The binder covered a patch of an HPr family phosphocarrier protein from Glycomyces where helices bearing an arginine and several hydrophobic side chains meet neighboring loops. It was an antibody Fv, numbered here sequentially along each chain. Every structure and binding outcome below was predicted by computation, not measured.

Target: MAERRVKVTTEVGIQARPATVFVETAAQSAGEVFIAKTDGERHDAKSILQVLVLDVRPGDEIVLTGDDEDVLDRLAALVSASGTTGEHAGAEDGRDFADIDER

Starting design: VH: EVQLVESGGALVQPGRSLRLSCAASGFTFSKYDMHWVRQAPGKGLEWVSGIYIFGGRTGYADSVKGRFTISRDNAKNSLYLQVNSLRAEDTALYYCVKSGDFISDDGYSGYDSDYWGQGTLVTVSS VL: DIVMTQFPLSLPVTPGEPASISCRSSQSLLLGDIANFLDWYLQKPGQSPQLLIYLNSNRASGVPDRFSGSGSGTDFTLKISRVEAEDVGVYYCMQDLGKTTFGQGTRLEIK

Co-folded model of the target and the binder:
């Protein structure tokens, strides 16, 4: 499975109408799609209930996991205007944080 | 049949407080985000406040932040707006609004139309 | 806050003719190149507002297909292909990408 680490920068995080769009986008993947907070348990990104219970807020870092890399990239774009700071599958220890100078 | 019945609007002096209520029926209240929207006489729509399904999240327009408090009681199917330190510019018809986005019984998203009550009138006058 | 600006503010139309109402936002409402967080409402005389279009392009239940939304990003248009007498009222655009804000309204009248 591929992985994307994303810092959430949208004003409401993943709640309300943005959460609905997020879940519907995840549902476009034929395979499973998971979301987790950093160090948290994985949740089904296709379930609005599981996504809402996670209570993702601006400033949180999340991990998106799945086999459909195009869907993972679209999910990352839904929560971050500046794109991801994460690595592709398997984190490299040479972290190079992109400077997201946006609110 | 969806029904939203607002109450608590009154004619009051500046600086006073009111509690607006919205009794909801015909839908599973706890599965929907809820909002208050107001309309001053002869004017347009202004979002006032929202309360969301999870996380205890609330939102307020800058014009009311610090003076108004939204709350809900899912056991009573009721939405509330405590309106404090009322000013003349708070004079408006206050609508209770049900969001169209909902959680299905299976835990997946669904959409039905939003729904607006008939409003309760708050008049702030000396 | 995201400012929503509508034009025209007053729109007299002849029944059977098309009408267009424009809405401009101070920030892009297109999230992730996927969805525009822009809704259209109609408030008929003496009534509460009713949803016409959600997420720019989806007709709410019971809304006739003569209503359609178009545009993206910061510029949006509500089109009525043939205006009918029951379409009279005030039209509002609304965004909920950030804190919900409404346009100032467009009064549609039969001339």
């Amino acid at each position: 499975m591929a992985e994307r680490r994303v810092k959430v920068t949208t004003e409401v995080g993943i709640q309300a109408r943005p959460a609905t769009v997020f879940v519907e986008t995840a549902a476009q993947s034929a395979g499973e799609v998971f979301i987790a907070k950093t160090d948290g348990e994985r949740h089904d990104a296709k379930s609005i209930l599981q996504v809402l219970v996670l209570d993702v807020r601006p400033g949180d870092e999340i991990v998106l996991t799945g086999d459909d890399e195009d869907v993972l990239d679209r999910l990352a774009a839904l929560v971050s205007a500046s794109g991801t700071t994460g690595e592709h599958a398997g984190a490299e220890d040479g972290r190079d944080f992109a400077d997201i100078d946006e609110r | 049949e969806v029904q939203l019945v607002e109450s608590g609007g009154a004619l009051v002096q500046p600086g006073r407080s009111l509690r607006l209520s919205c009794a909801a029926s015909g839908f599973t209240f706890s599965k929907y985000d809820m909002h208050w929207v107001r309309q001053a006489p002869g004017k347009g729509l202004e979002w006032v406040s929202g309360i969301y399904i999870f996380g205890g999240r609330t939102g307020y327009a800058d014009s009311v932040k610090g003076r108004f408090t939204i709350s809900r009681d899912n056991a009573k199917n009721s939405l509330y707006l405590q309106v404090n330190s009322l000013r003349a510019e708070d004079t408006a018809l206050y609508y209770c609004v049900k969001s169209g986005d909902f959680i299905s019984d299976d835990g997946y998203s669904g959409y039905d139309s939003d729904y607006w009550g008939q409003g309760t009138l708050v008049t702030v006058s000396s | 806050d995201i400012v929503m600006t509508q034009f025209p503010l007053s729109l007299p139309v002849t029944p059977g003719e098309p009408a267009s109402i424009s809405c401009r936002s101070s920030q892009s409402l297109l999230l992730g190149d996927i969805a525009n967080f822009l809704d259209w409402y109609l408030q008929k005389p003496g009534q509460s507002p009713q949803l016409l279009i959600y997420l720019n392009s989806n007709r709410a239940s019971g809304v006739p297909d003569r209503f359609s939304g178009s545009g993206s990003g910061t510029d949006f248009t509500l089109k009525i292909s043939r205006v009918e007498a029951e379409d009279v009222g005030v039209y509002y655009c609304m965004q909920d990408l950030g804190k919900t804000t409404f346009g100032q309204g467009t009064r549609l009248e039969i001339k």

Binder residues are marked heavy or light; all others belong to the target. At the start, heavy D101, light D39 and light D96 formed salt bridges with target R17. The heavy loops covered target I48, L49, L52 and V53, while CDR-L1 lay over target P18, V21 and L78.

## Mutant 1: light 31 and 34

Changing L to F at light position 31 and I to V at light position 34 gave a poorer predicted binder. The phenylalanine kept target L78 and added P18 and V21, while the valine left R74 and L78 for V21. The pose shifted and heavy G107 lost a backbone hydrogen bond to target I48, which may have outweighed the added CDR-L1 packing.

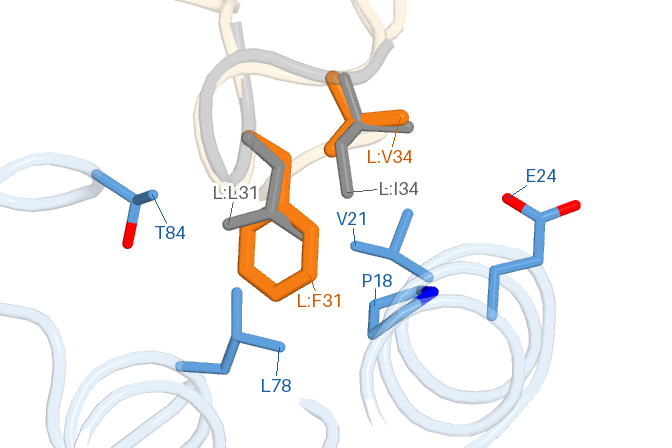
Light L31F and I34V near target P18, V21 and L78, with old side chains gray, new ones orange and target residues blue. These views use one predicted model apiece and draw its polar contacts as dashes; the text counts only contacts that most of the models share.

## Mutant 2: heavy 55 and 103, light 99

This mutant combined G to N at heavy position 55, I to Y at heavy position 103 and K to F at light position 99. It ranked better and became the parent.

Each new residue made a hydrogen bond: heavy N55 to the backbone of target V53, heavy Y103 to the backbone of R17, and light F99, through its own backbone, to E11. Light F99 also lay against target E11 and V12, where lysine had hardly reached. In the shifted pose, heavy D105 bonded to target S47 and the I48 backbone. No single change could be credited.

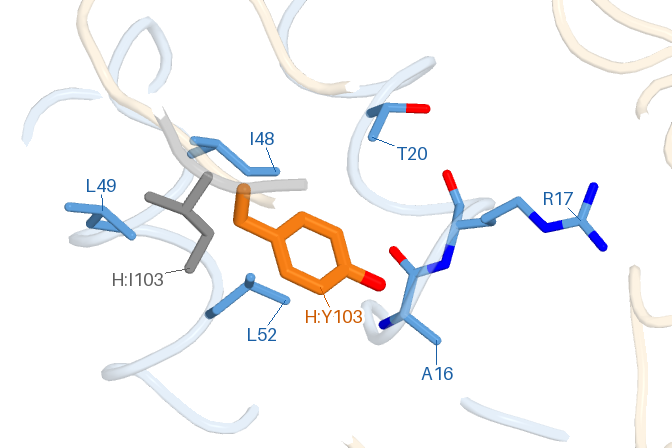
Heavy I103Y among target A16, R17, I48, L49 and L52.

## Mutant 3: heavy 33 and 111, light 99

The predicted effect of D to V at heavy position 33, Y to W at heavy position 111 and F back to K at light position 99 was strongly negative. The valine gained packing with target A16, but the tryptophan lost the tyrosine's contact with R17, and the lysine gave up the hold on E11 and V12. Any of the three could have contributed.

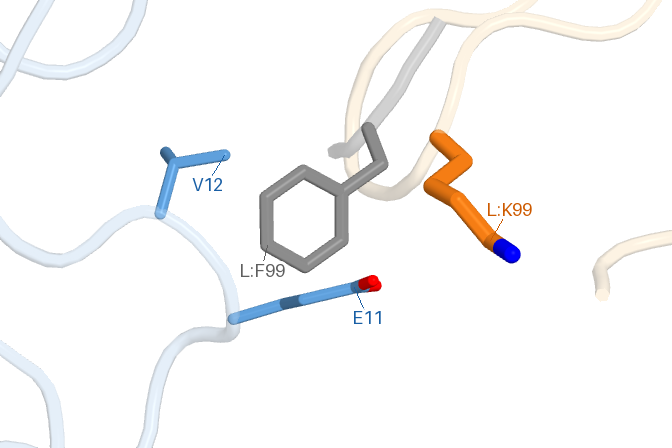
Light F99K beside target E11 and V12.

## Mutant 4: heavy 105

D to Y at heavy position 105, in CDR-H3, was computed to be unfavorable. The aspartate had hydrogen-bonded to target S47 and the backbones of I48 and L49; tyrosine only rested against L49. A small carboxylate suits the exposed amides at the start of a helix, a role the ring probably could not fill.

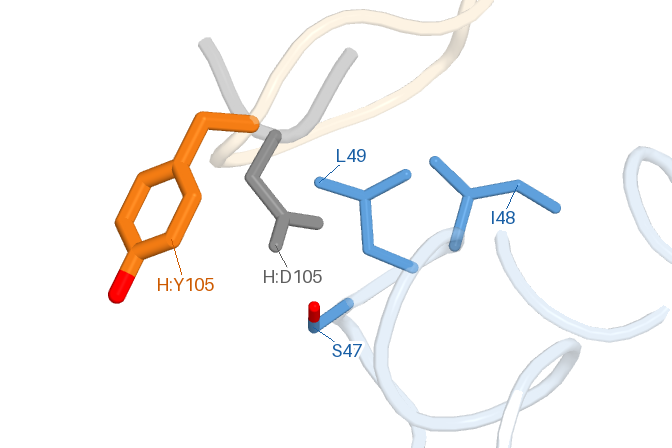
Heavy D105Y beside target S47, I48 and L49.

## Mutant 5: light 37

With F to T at light position 37, the design ranked worse. The CDR-L1 ring had spanned target R17, P18 and V21, whereas threonine reached only R17, probably leaving nonpolar surface uncovered. The pose also moved, separating heavy Y103 from target A16 and heavy Y111 from target R17.

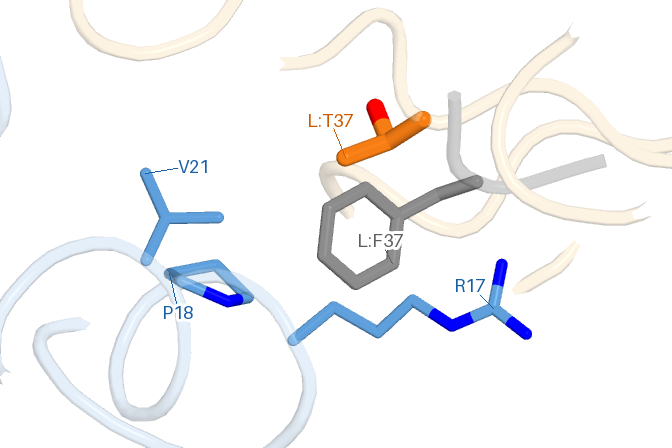
Light F37T against target R17, P18 and V21.

## Mutant 6: heavy 57, light 34 and 98

R to K at heavy position 57, I to F at light position 34 and G to N at light position 98 together made a far poorer predicted binder. It could not be placed reliably, so its contacts were unknown. In the parent, heavy R57 had bonded to target Q15, D55 and the backbones of V12 and V56. Lysine keeps the charge but may not sustain that network, though the light changes could also have been responsible.

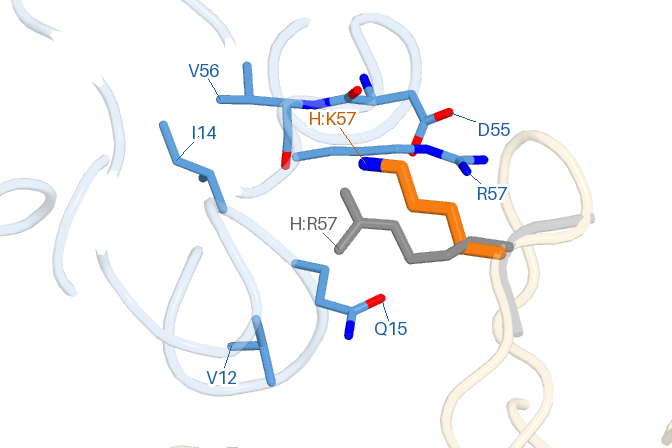
Heavy R57K, laid onto the parent's pose, near target V12, Q15, D55 and V56.

## Mutant 7: heavy 57

On its own, R to S at heavy position 57 ranked far worse. Serine made no lasting contact, so this CDR-H2 position lost its hydrogen bonds and its salt bridge to target D55. The binder shifted, and heavy D105 lost its bonds to target S47 and I48. The arginine appeared to be an anchor, despite the like charge of target R57 nearby.

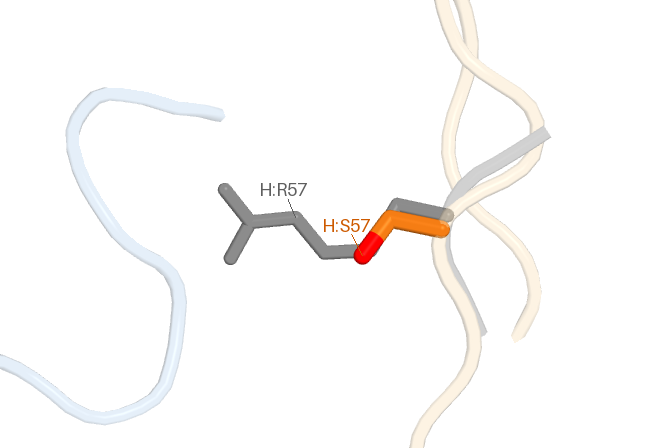
Heavy R57S, with the parent laid onto the mutant's pose.

## Mutant 8: light 37

F to W at light position 37 was computed to be highly unfavorable. No dependable pose emerged to show what replaced the phenylalanine's packing with target R17, P18 and V21. Since the smaller threonine had also fared worse, the site seemed to need a close fit in size and shape.

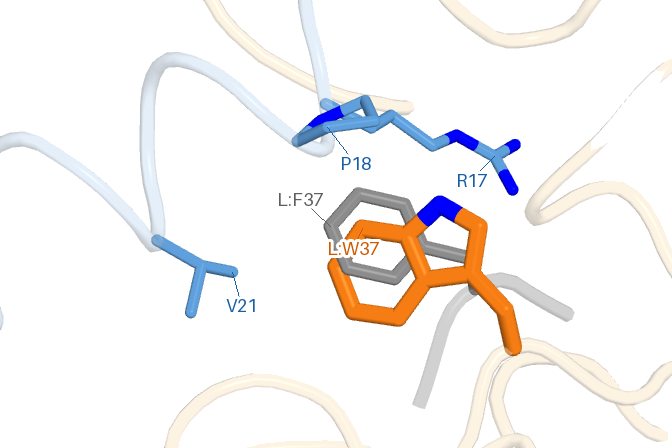
Light F37W with target R17, P18 and V21.

## Mutant 9: heavy 33

The predicted effect of D to N at heavy position 33, in CDR-H1, was negative. Aspartate had only grazed target A16 and asparagine made no stable contact, so direct contacts explained little. The effect may have been indirect: the pose shifted, heavy D101 lost its salt bridge to target R17, and heavy D105 lost its bond to the target I48 backbone.

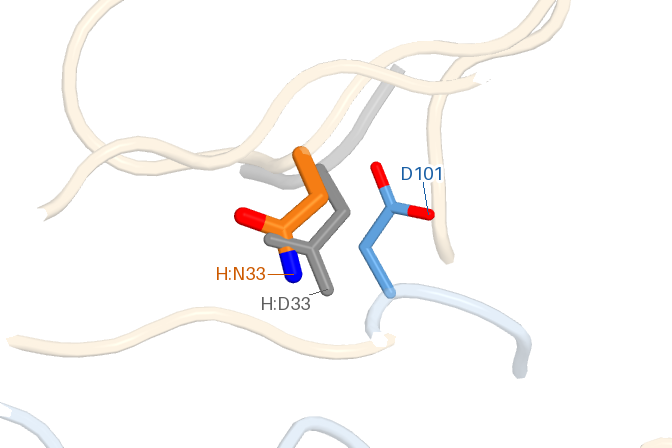
Heavy D33N, shown with target D101.

## Mutant 10: heavy 103

Y to E at heavy position 103 yielded a poorer predicted binder. Tyrosine had covered target A16, I48 and L52 and bonded to the R17 backbone; glutamate merely brushed I48. A charged group probably suited this nonpolar patch badly. Heavy D105 also lost hydrogen bonds as the pose moved.

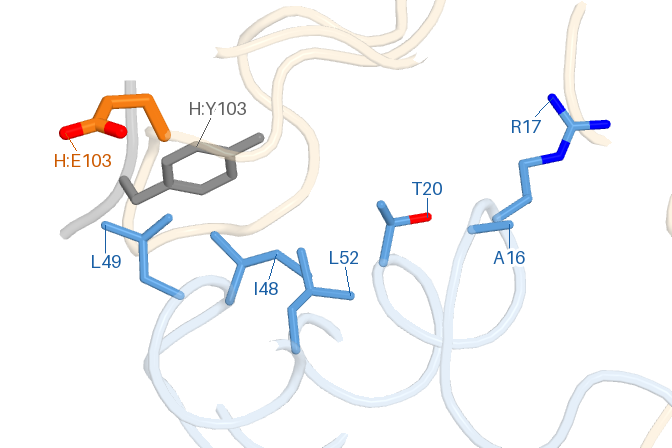
Heavy Y103E among target A16, R17, I48 and L52.

## Mutant 11: heavy 54

F to P at heavy position 54 was computed to be favorable and was carried forward. Both residues sat against target L52 and V53, so the contacts did not explain the gain. Proline restricts the backbone and may have steadied the CDR-H2 turn.

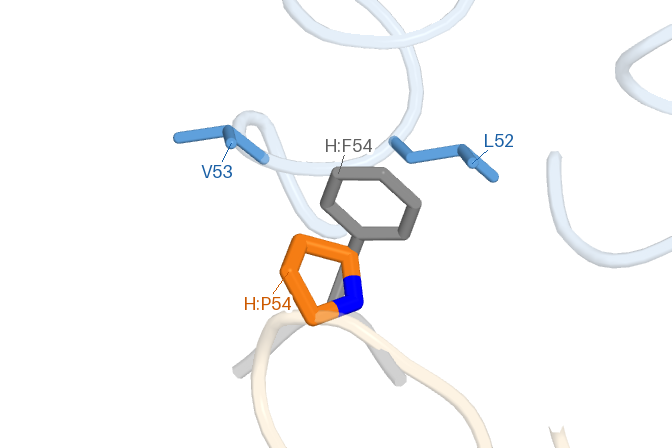
Heavy F54P against target L52 and V53.

## Mutant 12: heavy 103

Changing Y back to I at heavy position 103 ranked worse than the new parent. Isoleucine touched target I48 and L49 but missed A16 and L52, and heavy D105 again lost hydrogen bonds in a shifted pose. Together with the glutamate result, this suggested that the ring's reach mattered beyond simple hydrophobicity.

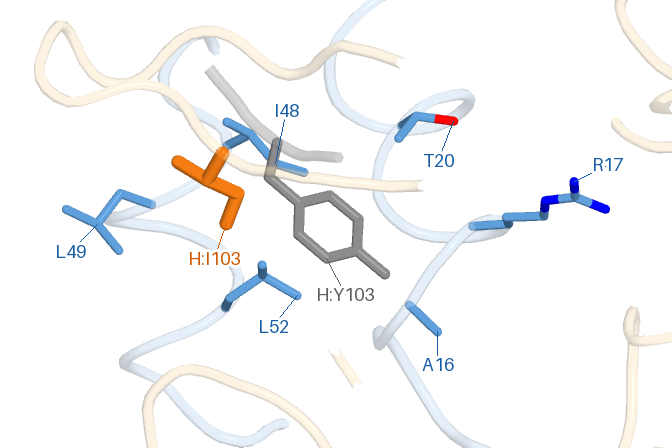
Heavy Y103I among target A16, I48, L49 and L52.

## Mutant 13: light 31

L to Y at light position 31 had an essentially neutral predicted effect, and leucine stayed. Tyrosine kept the packing with target P18, V21 and L78 and added a hydrogen bond to the L78 backbone. That bond may only have replaced one to water.

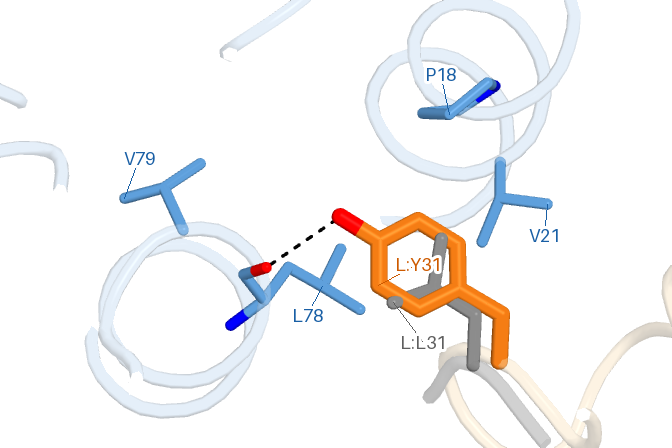
Light L31Y beside target P18, V21 and L78.

## Mutant 14: heavy 55 and 104

Pairing N to W at heavy position 55 with S to M at heavy position 104 was computed to be unfavorable. Tryptophan kept the hydrogen bond to the target V53 backbone and added packing with D55, but lacked the bond asparagine made to the L52 backbone in this parent. Methionine, like serine, scarcely reached target I48. The lost bond was a plausible cause, but neither change was tested alone.

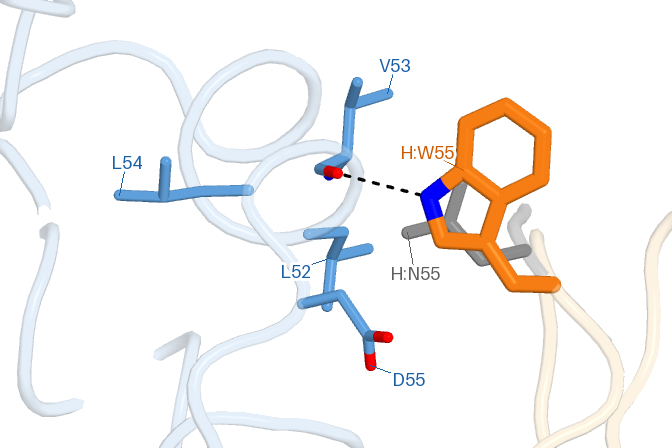
Heavy N55W near target L52, V53 and D55.

## Mutant 15: heavy 53, light 29 and 39

The mutant with I to F at heavy position 53, L to E at light position 29 and D to W at light position 39 ranked far worse. The phenylalanine gained packing with target L49 and L52, and the glutamate just reached S82. The tryptophan replaced a salt bridge to target R17 with simple packing, and the pose shifted. Losing that charge partner was a likely cause, though not an isolated one.

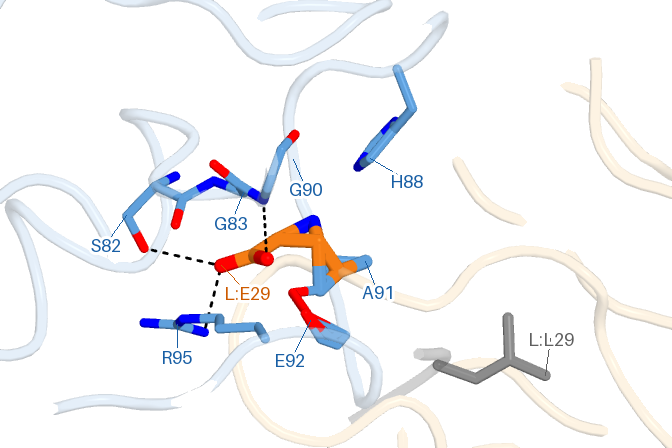
Light L29E near target S82, G83 and T84.

## Mutant 16: heavy 31 and 101

K to L at heavy position 31 with D to Y at heavy position 101 gave a better predicted binder, and both were kept. Heavy position 31 made no persistent contact before or after. The tyrosine gave up a salt bridge to target R17 but lay against both R17 and T20. As the pose shifted, heavy Y60 met target R103 and light L55 left target R17. With two light aspartates still pairing with that arginine, a third acid may have been dispensable, but the credit could not be divided between the changes.

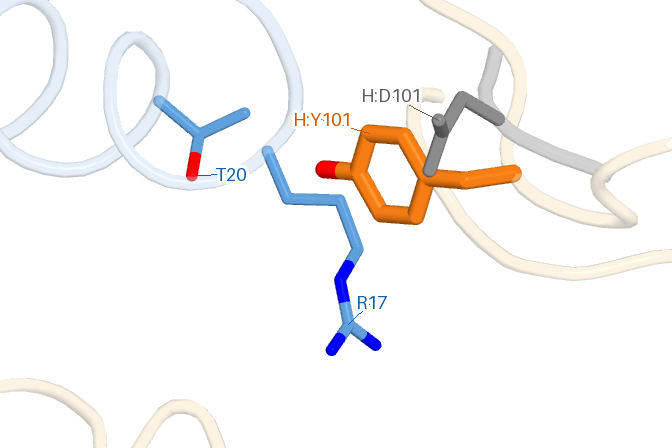
Heavy D101Y beside target R17 and T20.

## What the predictions favored

Mutant 16 was the best design overall, ranking far better than the start with a confidently predicted interface. It carried heavy L31, P54, N55, Y101 and Y103, and light F99.

Final design: VH: EVQLVESGGALVQPGRSLRLSCAASGFTFSLYDMHWVRQAPGKGLEWVSGIYIPNGRTGYADSVKGRFTISRDNAKNSLYLQVNSLRAEDTALYYCVKSGYFYSDDGYSGYDSDYWGQGTLVTVSS VL: DIVMTQFPLSLPVTPGEPASISCRSSQSLLLGDIANFLDWYLQKPGQSPQLLIYLNSNRASGVPDRFSGSGSGTDFTLKISRVEAEDVGVYYCMQDLGFTTFGQGTRLEIK

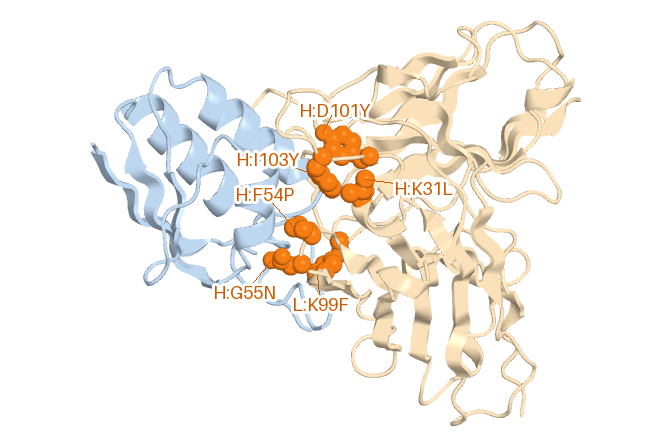
The final complex, with the target pale blue, the binder pale orange and side chains that differ from the start as orange spheres.

The predictions favored two polar anchors: arginine at heavy 57, bonding to target V12, Q15, D55 and V56, and aspartate at heavy 105, at target S47 and I48. They also favored two well-fitted rings: tyrosine at heavy 103 over target A16, I48 and L52, and phenylalanine at light 37 across target R17, P18 and V21. Single changes supported all four, along with proline at heavy 54 and aspartate at heavy 33.

With less certainty, they favored surrounding target R17 with light D39, light D96 and heavy Y101, and keeping heavy N55 and light F99 for hydrogen bonds and packing. Light 31 accepted leucine or tyrosine. The changes to avoid were shortening heavy R57, putting a ring at heavy 105, removing the ring at heavy 103, resizing light F37, neutralizing heavy D33 and, probably, replacing the charge of light D39 with bulk.